# Binder mutations at the interface with a FliG C-terminal domain protein

The target was the flagellar motor switch protein FliG C-terminal domain-containing protein from Taibaiella.

Target sequence: MAPNPTDVLRDTLAQSFGLAISDLVSEEKIIEALTLRVEELIAGNPDQLFSMLYRLDISEARIKAAMALDHEVTKKIAVLIYERQLEKIISRNQFRSTRPDDDLAW

Starting minibinder sequence: SPSELIREVEADLEAIKAELKKIEKNPKAATKKSRRRIVRLFSRAFRRLRRLPRRNRNSGKTKALIAEFFRLLRFWSRLSRR

Computed backbone of the complex, before any changes:
């Protein structure tokens, strides 16, 4: 049975970003924790944050859109990390389970 | 080349810094056009940093540029809350 994508996401973020996740039960709480971690990385290890964003392969259009809102930029970065990591987990599961859309196309 | 990408990032960051200092002095300088320019400069600097070879990313010069990029991003975020 495939693991719940949300559970996989929490484990991945906790391990990759060093989050304490005992009560991370909602998208909002996860984003709050990521925002604080992004702020810590910018202050102490900005090259580490850059490497993480690089590995997530976030499109230039998404980064530009996040910066265009011109406030809470660290929260917007946290949202990008959350969304992109979840997309990668879901995409990996879809490749494993034979592309679902093929049953609808012909 | 790597050296040219580094020089281009330096120029982008200096342009960002100049724009942000104008806004810090006079918040009315934060026009729609000025904000679009700042966003374009950040996006371009990020793209150029991503294009550097892995070996360059570990250099002290590149680490300093990455640190400055995020320092300016935090500065932009602070100014935008006003």
């Amino acid at each position: 049975m495939a693991p719940n994508p949300t559970d996989v996401l929490r484990d991945t973020l906790a391990q990759s970003f060093g989050l304490a996740i005992s009560d991370l039960v909602s998208e909002e709480k996860i984003i709050e924790a990521l925002t604080l971690r992004v702020e810590e990385l910018i202050a102490g290890n900005p090259d580490q944050l850059f490497s993480m964003l690089y590995r997530l392969d976030i499109s230039e259009a998404r980064i530009k859109a996040a910066m265009a809102l011109d406030h809470e930029v660290t929260k917007k970065i946290a949202v990008l990390i959350y969304e992109r990591q979840l997309e990668k987990i879901i995409s990996r599961n879809q490749f494993r389970s034979t592309r679902p859309d093929d049953d609808l196309a012909w | 080349s790597p050296s040219e990408l580094i020089r281009e990032v330096e120029a982008d960051l200096e342009a960002i810094k100049a724009e942000l200092k104008k806004i810090e002095k006079n918040p009315k300088a934060a026009t729609k056009k000025s904000r679009r320019r700042i966003v374009r400069l950040f996006s371009r600097a990020f793209r150029r940093l991503r294009r550097l070879p892995r070996r360059n990313r570990n250099s002290g010069k590149t680490k300093a540029l990455i640190a400055e990029f995020f320092r300016l991003l935090r500065f932009w975020s602070r100014l935008s809350r006003r």

All structures and effects on binding were computed, and none was tested by experiment.

## Contacts around target Phe50 and Lys64

Introducing glutamate in place of Leu49 and methionine in place of Arg57 into the binder sharply lowered its predicted affinity. Leu49, in helix 2, had rested against target Phe50, and the loop residue Arg57 against target Tyr54. No reliable complex emerged. A charge beside Phe50 was plausibly costly, but the mutations were not separated. The starting design remained the template.

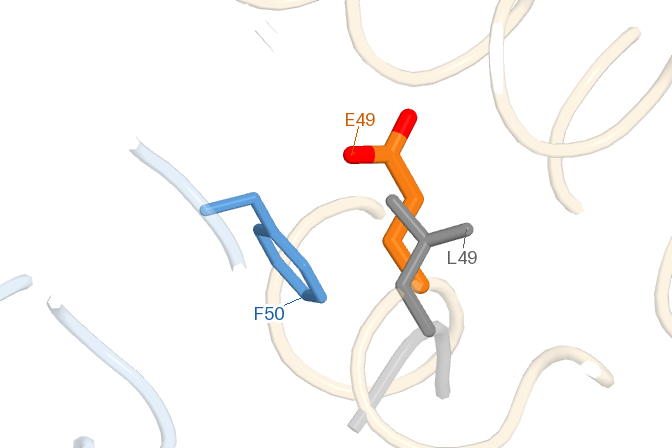
Glutamate in place of Leu49 near target Phe50, with the old side chain gray, the new one orange and target residues blue. Throughout, dashed lines are the polar contacts of just the one model drawn; the text counts only contacts that most of the models share.

The predicted verdict on valine in place of Arg50 with tyrosine in place of Phe70 was greatly reduced binding. Arg50, in helix 2, had touched target Tyr54, paired with Asp57 and hydrogen-bonded to the Ile58 backbone. Phe70, in helix 3, had lain among target Ile42, Pro46, Leu49, Phe50 and Leu53. Either shortening the arginine or adding a hydroxyl to this nonpolar patch could explain why the candidate could not be placed convincingly.

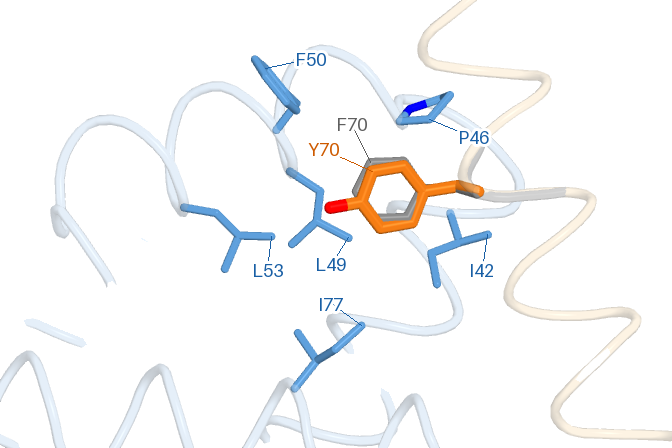
Tyrosine in place of Phe70, overlaid on the earlier design's pose, among target Ile42, Pro46, Leu49, Phe50 and Leu53.

With aspartate in place of Arg40, recognition of the target was predicted to improve. The helix 2 arginine had made no lasting contact, whereas aspartate formed a salt bridge with target Lys64. Exchanging a positive side chain for a short polar partner probably suited the lysine. This candidate became the template.

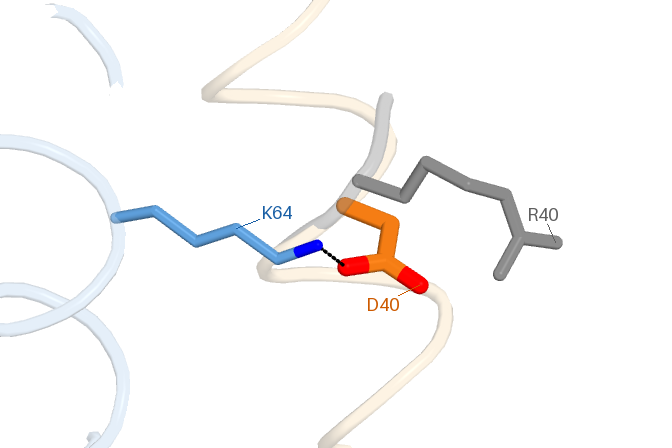
Aspartate in place of Arg40 beside target Lys64.

The binder bearing valine in place of Arg57 and isoleucine in place of Phe70 was expected to stick far worse than the template. Its position became uncertain, leaving no dependable replacement for the contacts with target Tyr54 and the patch around Phe50. Isoleucine may have filled that patch poorly, although the loop mutation could equally have been responsible.

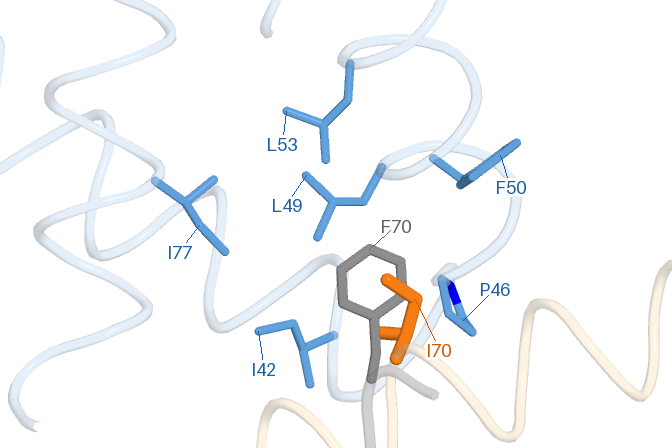
Isoleucine in place of Phe70 among target Ile42, Pro46, Leu49, Phe50 and Leu53.

## The surface around target Met67

Aspartate in place of Val39 greatly reduced predicted binding. The helix 2 valine had sat against target Met67 and Ala68, and the candidate had no well-defined binding mode. Covering these nonpolar residues with a carboxylate probably cost it water without supplying a partner.

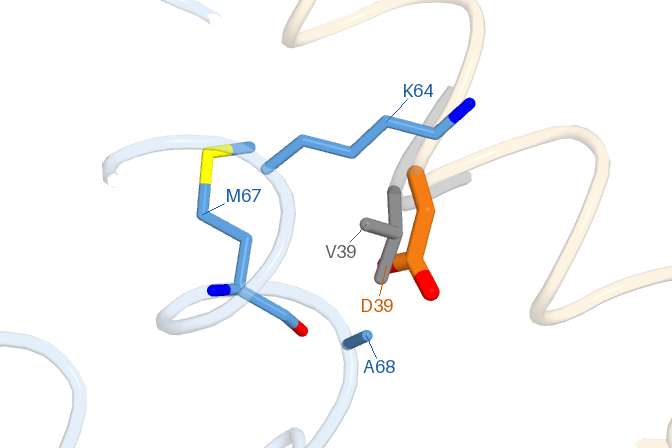
Aspartate in place of Val39 near target Lys64, Met67 and Ala68.

The next mutation, threonine in place of Phe69, was computed to destabilize binding. The smaller helix 3 side chain no longer reached target Met67, and binder Phe46 also lost touch with target Leu53 and Ile63. The ring may therefore have supported neighboring packing as well as its own. The template was retained.

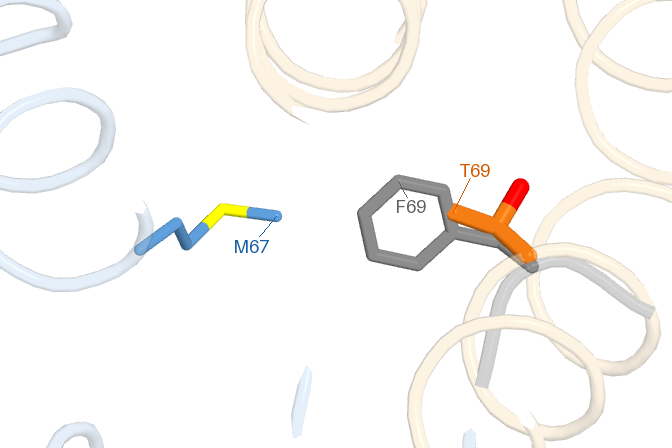
Threonine in place of Phe69 near target Met67.

## From target Phe50 to Thr74

Introducing tyrosine in place of Phe46 raised the predicted affinity markedly. The helix 2 ring kept target Phe50 and Ile63, gave up Leu53, reached Ile58 and Glu60, and hydrogen-bonded to the Ile58 backbone. Binder Ser43 and Lys63 also gained contacts with target Glu60 and Asp47, respectively. A large ring with a polar group apparently suited this boundary between nonpolar side chains and exposed backbone. The mutation was carried forward.

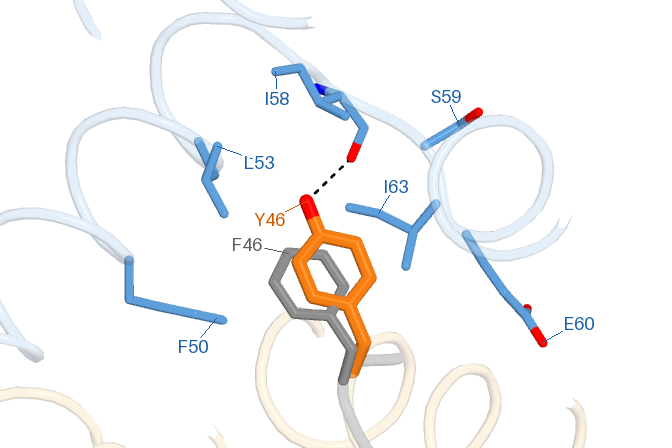
Tyrosine in place of Phe46 among target Phe50, Ile58, Glu60 and Ile63.

For tyrosine in place of Pro53 with glutamine in place of Ser77, the computed verdict was improved binding. The helix 2 proline had no steady partner, but tyrosine lay against target Phe50, Ser51 and Tyr54 and hydrogen-bonded to Ser51. In helix 3, glutamine kept serine's bond to the target Val73 backbone, traded packing on Val73 for His71 and Thr74, and added hydrogen bonding to Thr74. Either longer side chain could have helped, and both entered the template.

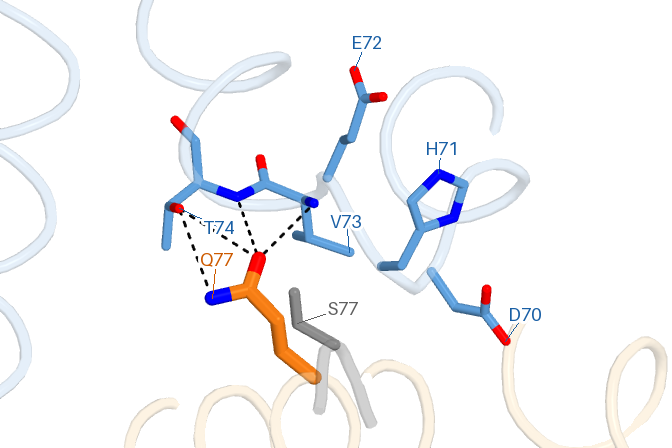
Glutamine in place of Ser77 beside target His71, Val73 and Thr74.

Glutamines in place of Tyr46 and Tyr53 were predicted to make recognition deteriorate severely. Gln46 retained only target Phe50, and Gln53 only the hydrogen bond to target Ser51. The salt bridge from binder Arg50 to target Asp57 also disappeared. Polar groups evidently could not replace the rings' broad packing, though the share of each site was unresolved. Both tyrosines stayed.

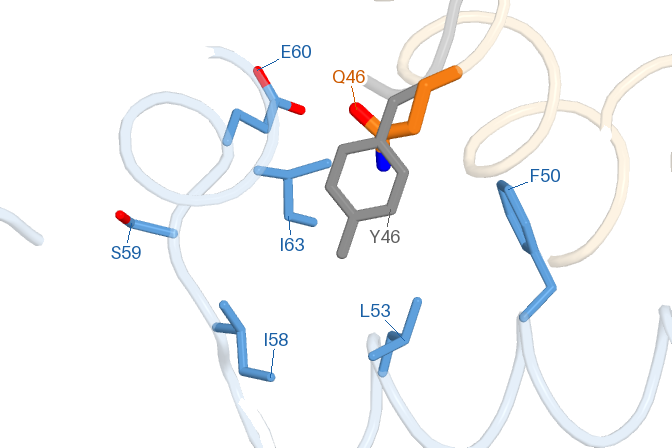
Glutamine in place of Tyr46 near target Phe50, Ile58, Glu60 and Ile63.

## Target Lys64, Val73 and their surroundings

The binder bearing asparagine in place of Asp40 was expected to stick about as well as the template. A hydrogen bond to target Lys64 replaced the salt bridge. The earlier gain thus probably came from removing arginine or providing a polar partner, with no need for a negative charge. Asp40 was kept.

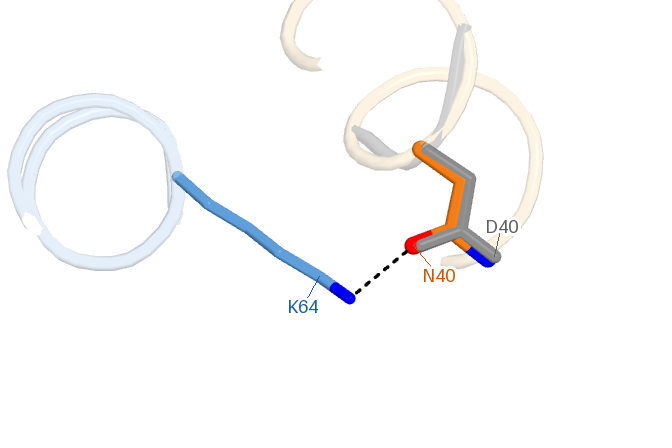
Asparagine in place of Asp40 beside target Lys64.

Isoleucine in place of Leu73 left modeled binding essentially unaltered. Both helix 3 side chains touched target Met67 and Val73, suggesting indifference to branching, although binder Trp76 lost contact with Met67. The template stood.

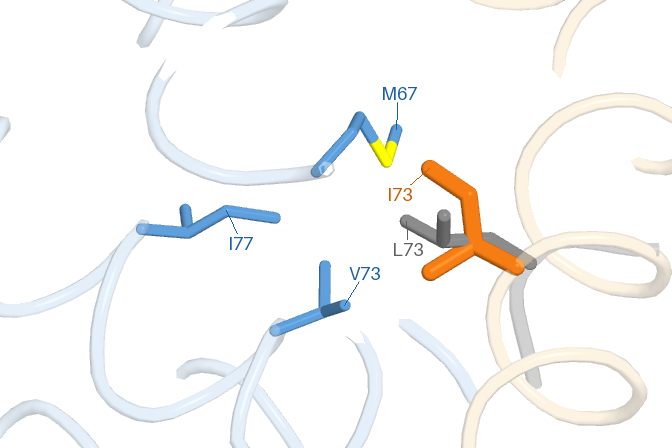
Isoleucine in place of Leu73 near target Met67 and Val73.

The paired mutation of threonine in place of Ser43 and histidine in place of Trp76 was computed to be neutral. In helix 2, threonine preserved serine's contacts with target Glu60 and Lys64. In helix 3, the smaller ring kept target Asp70 but lost Met67, a contact that seemed dispensable. Neither mutation was adopted.

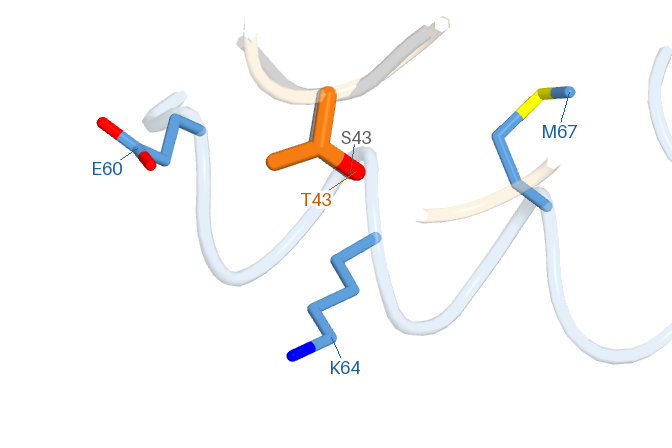
Threonine in place of Ser43 near target Glu60 and Lys64.

Introducing tyrosine in place of Arg50 kept the predicted affinity roughly level. Tyrosine still lay against target Tyr54 and offered Asp57 a hydrogen bond instead of a salt bridge. Reach and a hydrogen-bond donor, both lacking in the earlier valine, may have sufficed. Arginine remained in the template.

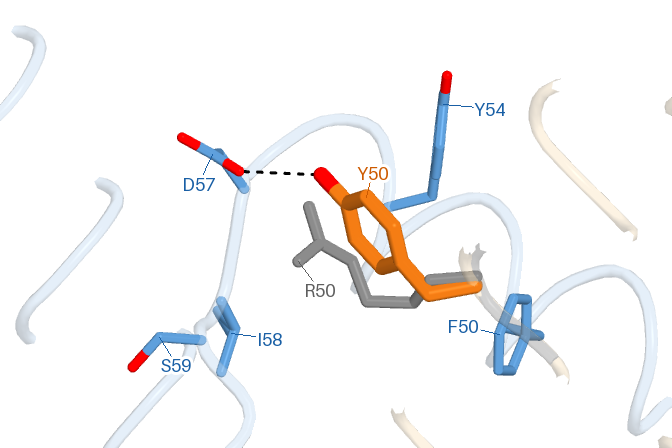
Tyrosine in place of Arg50 beside target Tyr54 and Asp57.

The modeled verdict on alanine in place of Leu73 was largely unchanged binding. Alanine kept target Met67 but no longer reached Val73, while binder Val39 and Phe70 gained contacts with target Ala68 and Leu53, respectively. Together with the isoleucine result, this suggested that bulk mattered little here. Leucine was retained.

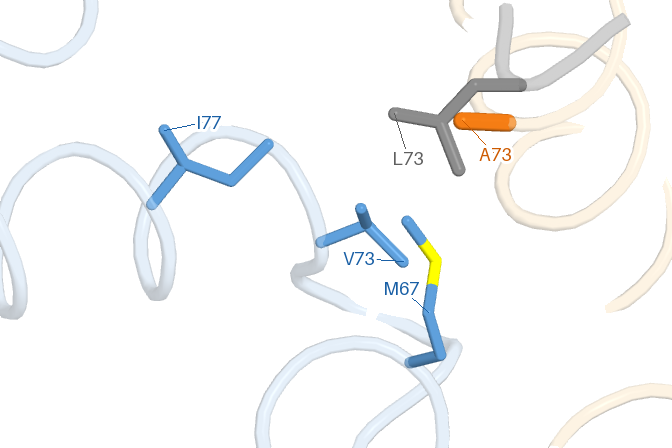
Alanine in place of Leu73 near target Met67 and Val73.

## The rim and center of the interface

With histidine in place of Arg35, recognition was expected to continue much as before. The helix 2 arginine only grazed target Asp70 in the template, whereas histidine hydrogen-bonded to the target Met67 backbone. Binder Arg81 gained a salt bridge with target Glu39, but lost helix 3 contacts may have offset these additions. The mutation was set aside.

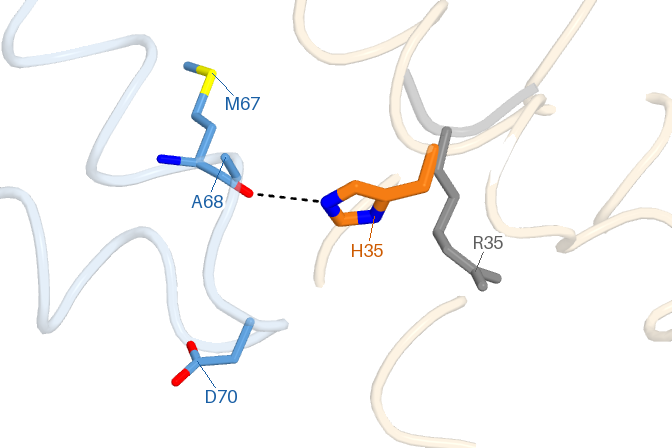
Histidine in place of Arg35 near target Met67 and Asp70.

The binder bearing tryptophan in place of Tyr46 was predicted to hold the target about as well as the template. Tryptophan touched target Phe50, Leu53 and Ile63, as phenylalanine had, without the Ile58 backbone bond. That bond was therefore apparently not essential, and the larger ring may have compensated, though the contacts alone did not explain the result. Tyrosine was kept.

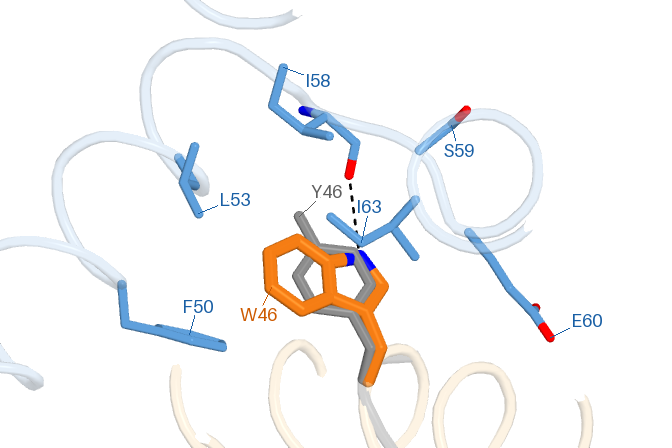
Tryptophan in place of Tyr46 among target Phe50, Leu53 and Ile63.

Methionine in place of Arg74 did not appreciably alter predicted binding. This helix 3 position kept target Ile42 and exchanged Ala43 for Thr74. Arginine had probably contributed through its nonpolar stem, which methionine could mimic. The template was unchanged.

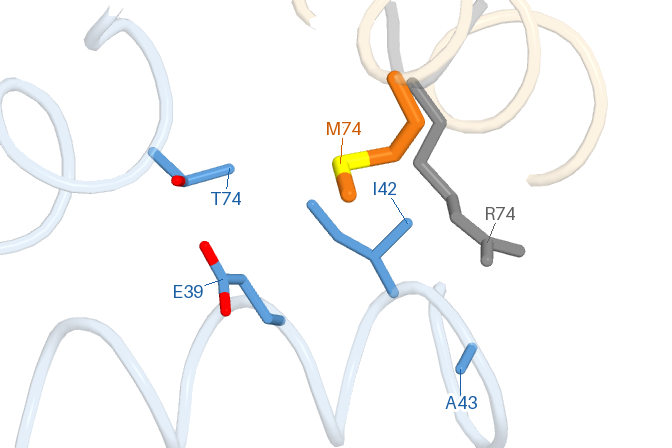
Methionine in place of Arg74 near target Ile42, Ala43 and Thr74.

Isoleucine in place of Phe42 was likewise computed to be neutral. The helix 2 side chain lost target Met67 and only brushed Ile63, while binder Tyr46 and Arg50 gained contacts with target Ser59 and Phe50, respectively. Such adjustments may have absorbed the loss. The mutation was not carried forward.

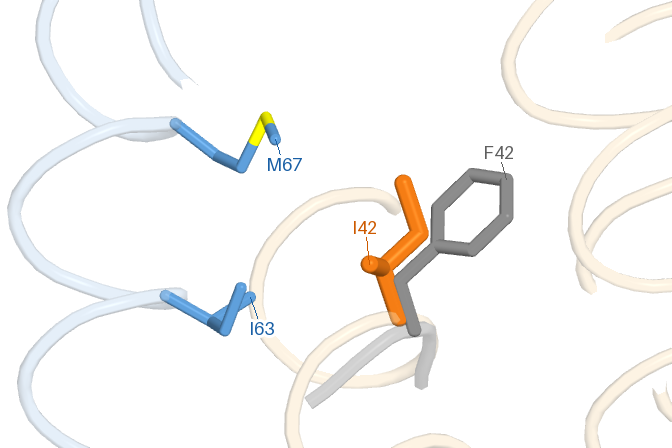
Isoleucine in place of Phe42 near target Ile63 and Met67.

## The interface as a whole

The best design carried Asp40, Tyr46, Tyr53 and Gln77. It was predicted to bind far better than the starting design, with a confidently modeled interface.

Final sequence: SPSELIREVEADLEAIKAELKKIEKNPKAATKKSRRRIVDLFSRAYRRLRRLYRRNRNSGKTKALIAEFFRLLRFWQRLSRR

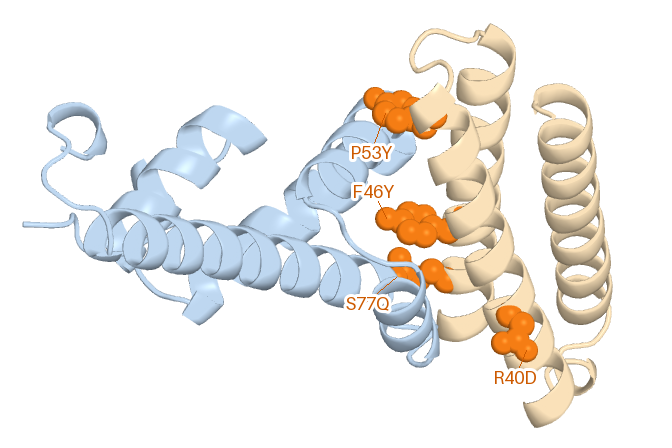
The final complex, with the target pale blue, the binder pale orange and side chains differing from the start as orange spheres.

The predictions favored a large aromatic side chain, tyrosine or tryptophan, at binder position 46 against target Phe50 and Ile63. They also favored nonpolar Val39 and Phe69 near target Met67, and aspartate or asparagine at position 40 facing target Lys64. Binder Tyr53 over target Phe50 and Tyr54, and Gln77 bonding around target Thr74, were supported as a pair. Binder positions 35, 42, 43, 50, 73, 74 and 76 tolerated alternatives, with position 50 accepting either long hydrogen-bond donor opposite target Asp57.

The predictions argued against aspartate at binder position 39, threonine at 69, a return to arginine at 40, and replacing both tyrosines at 46 and 53 with glutamine. Keeping binder Leu49, Arg57 and Phe70 appeared prudent, since every candidate that altered them lost a reliable binding mode, although none was mutated alone.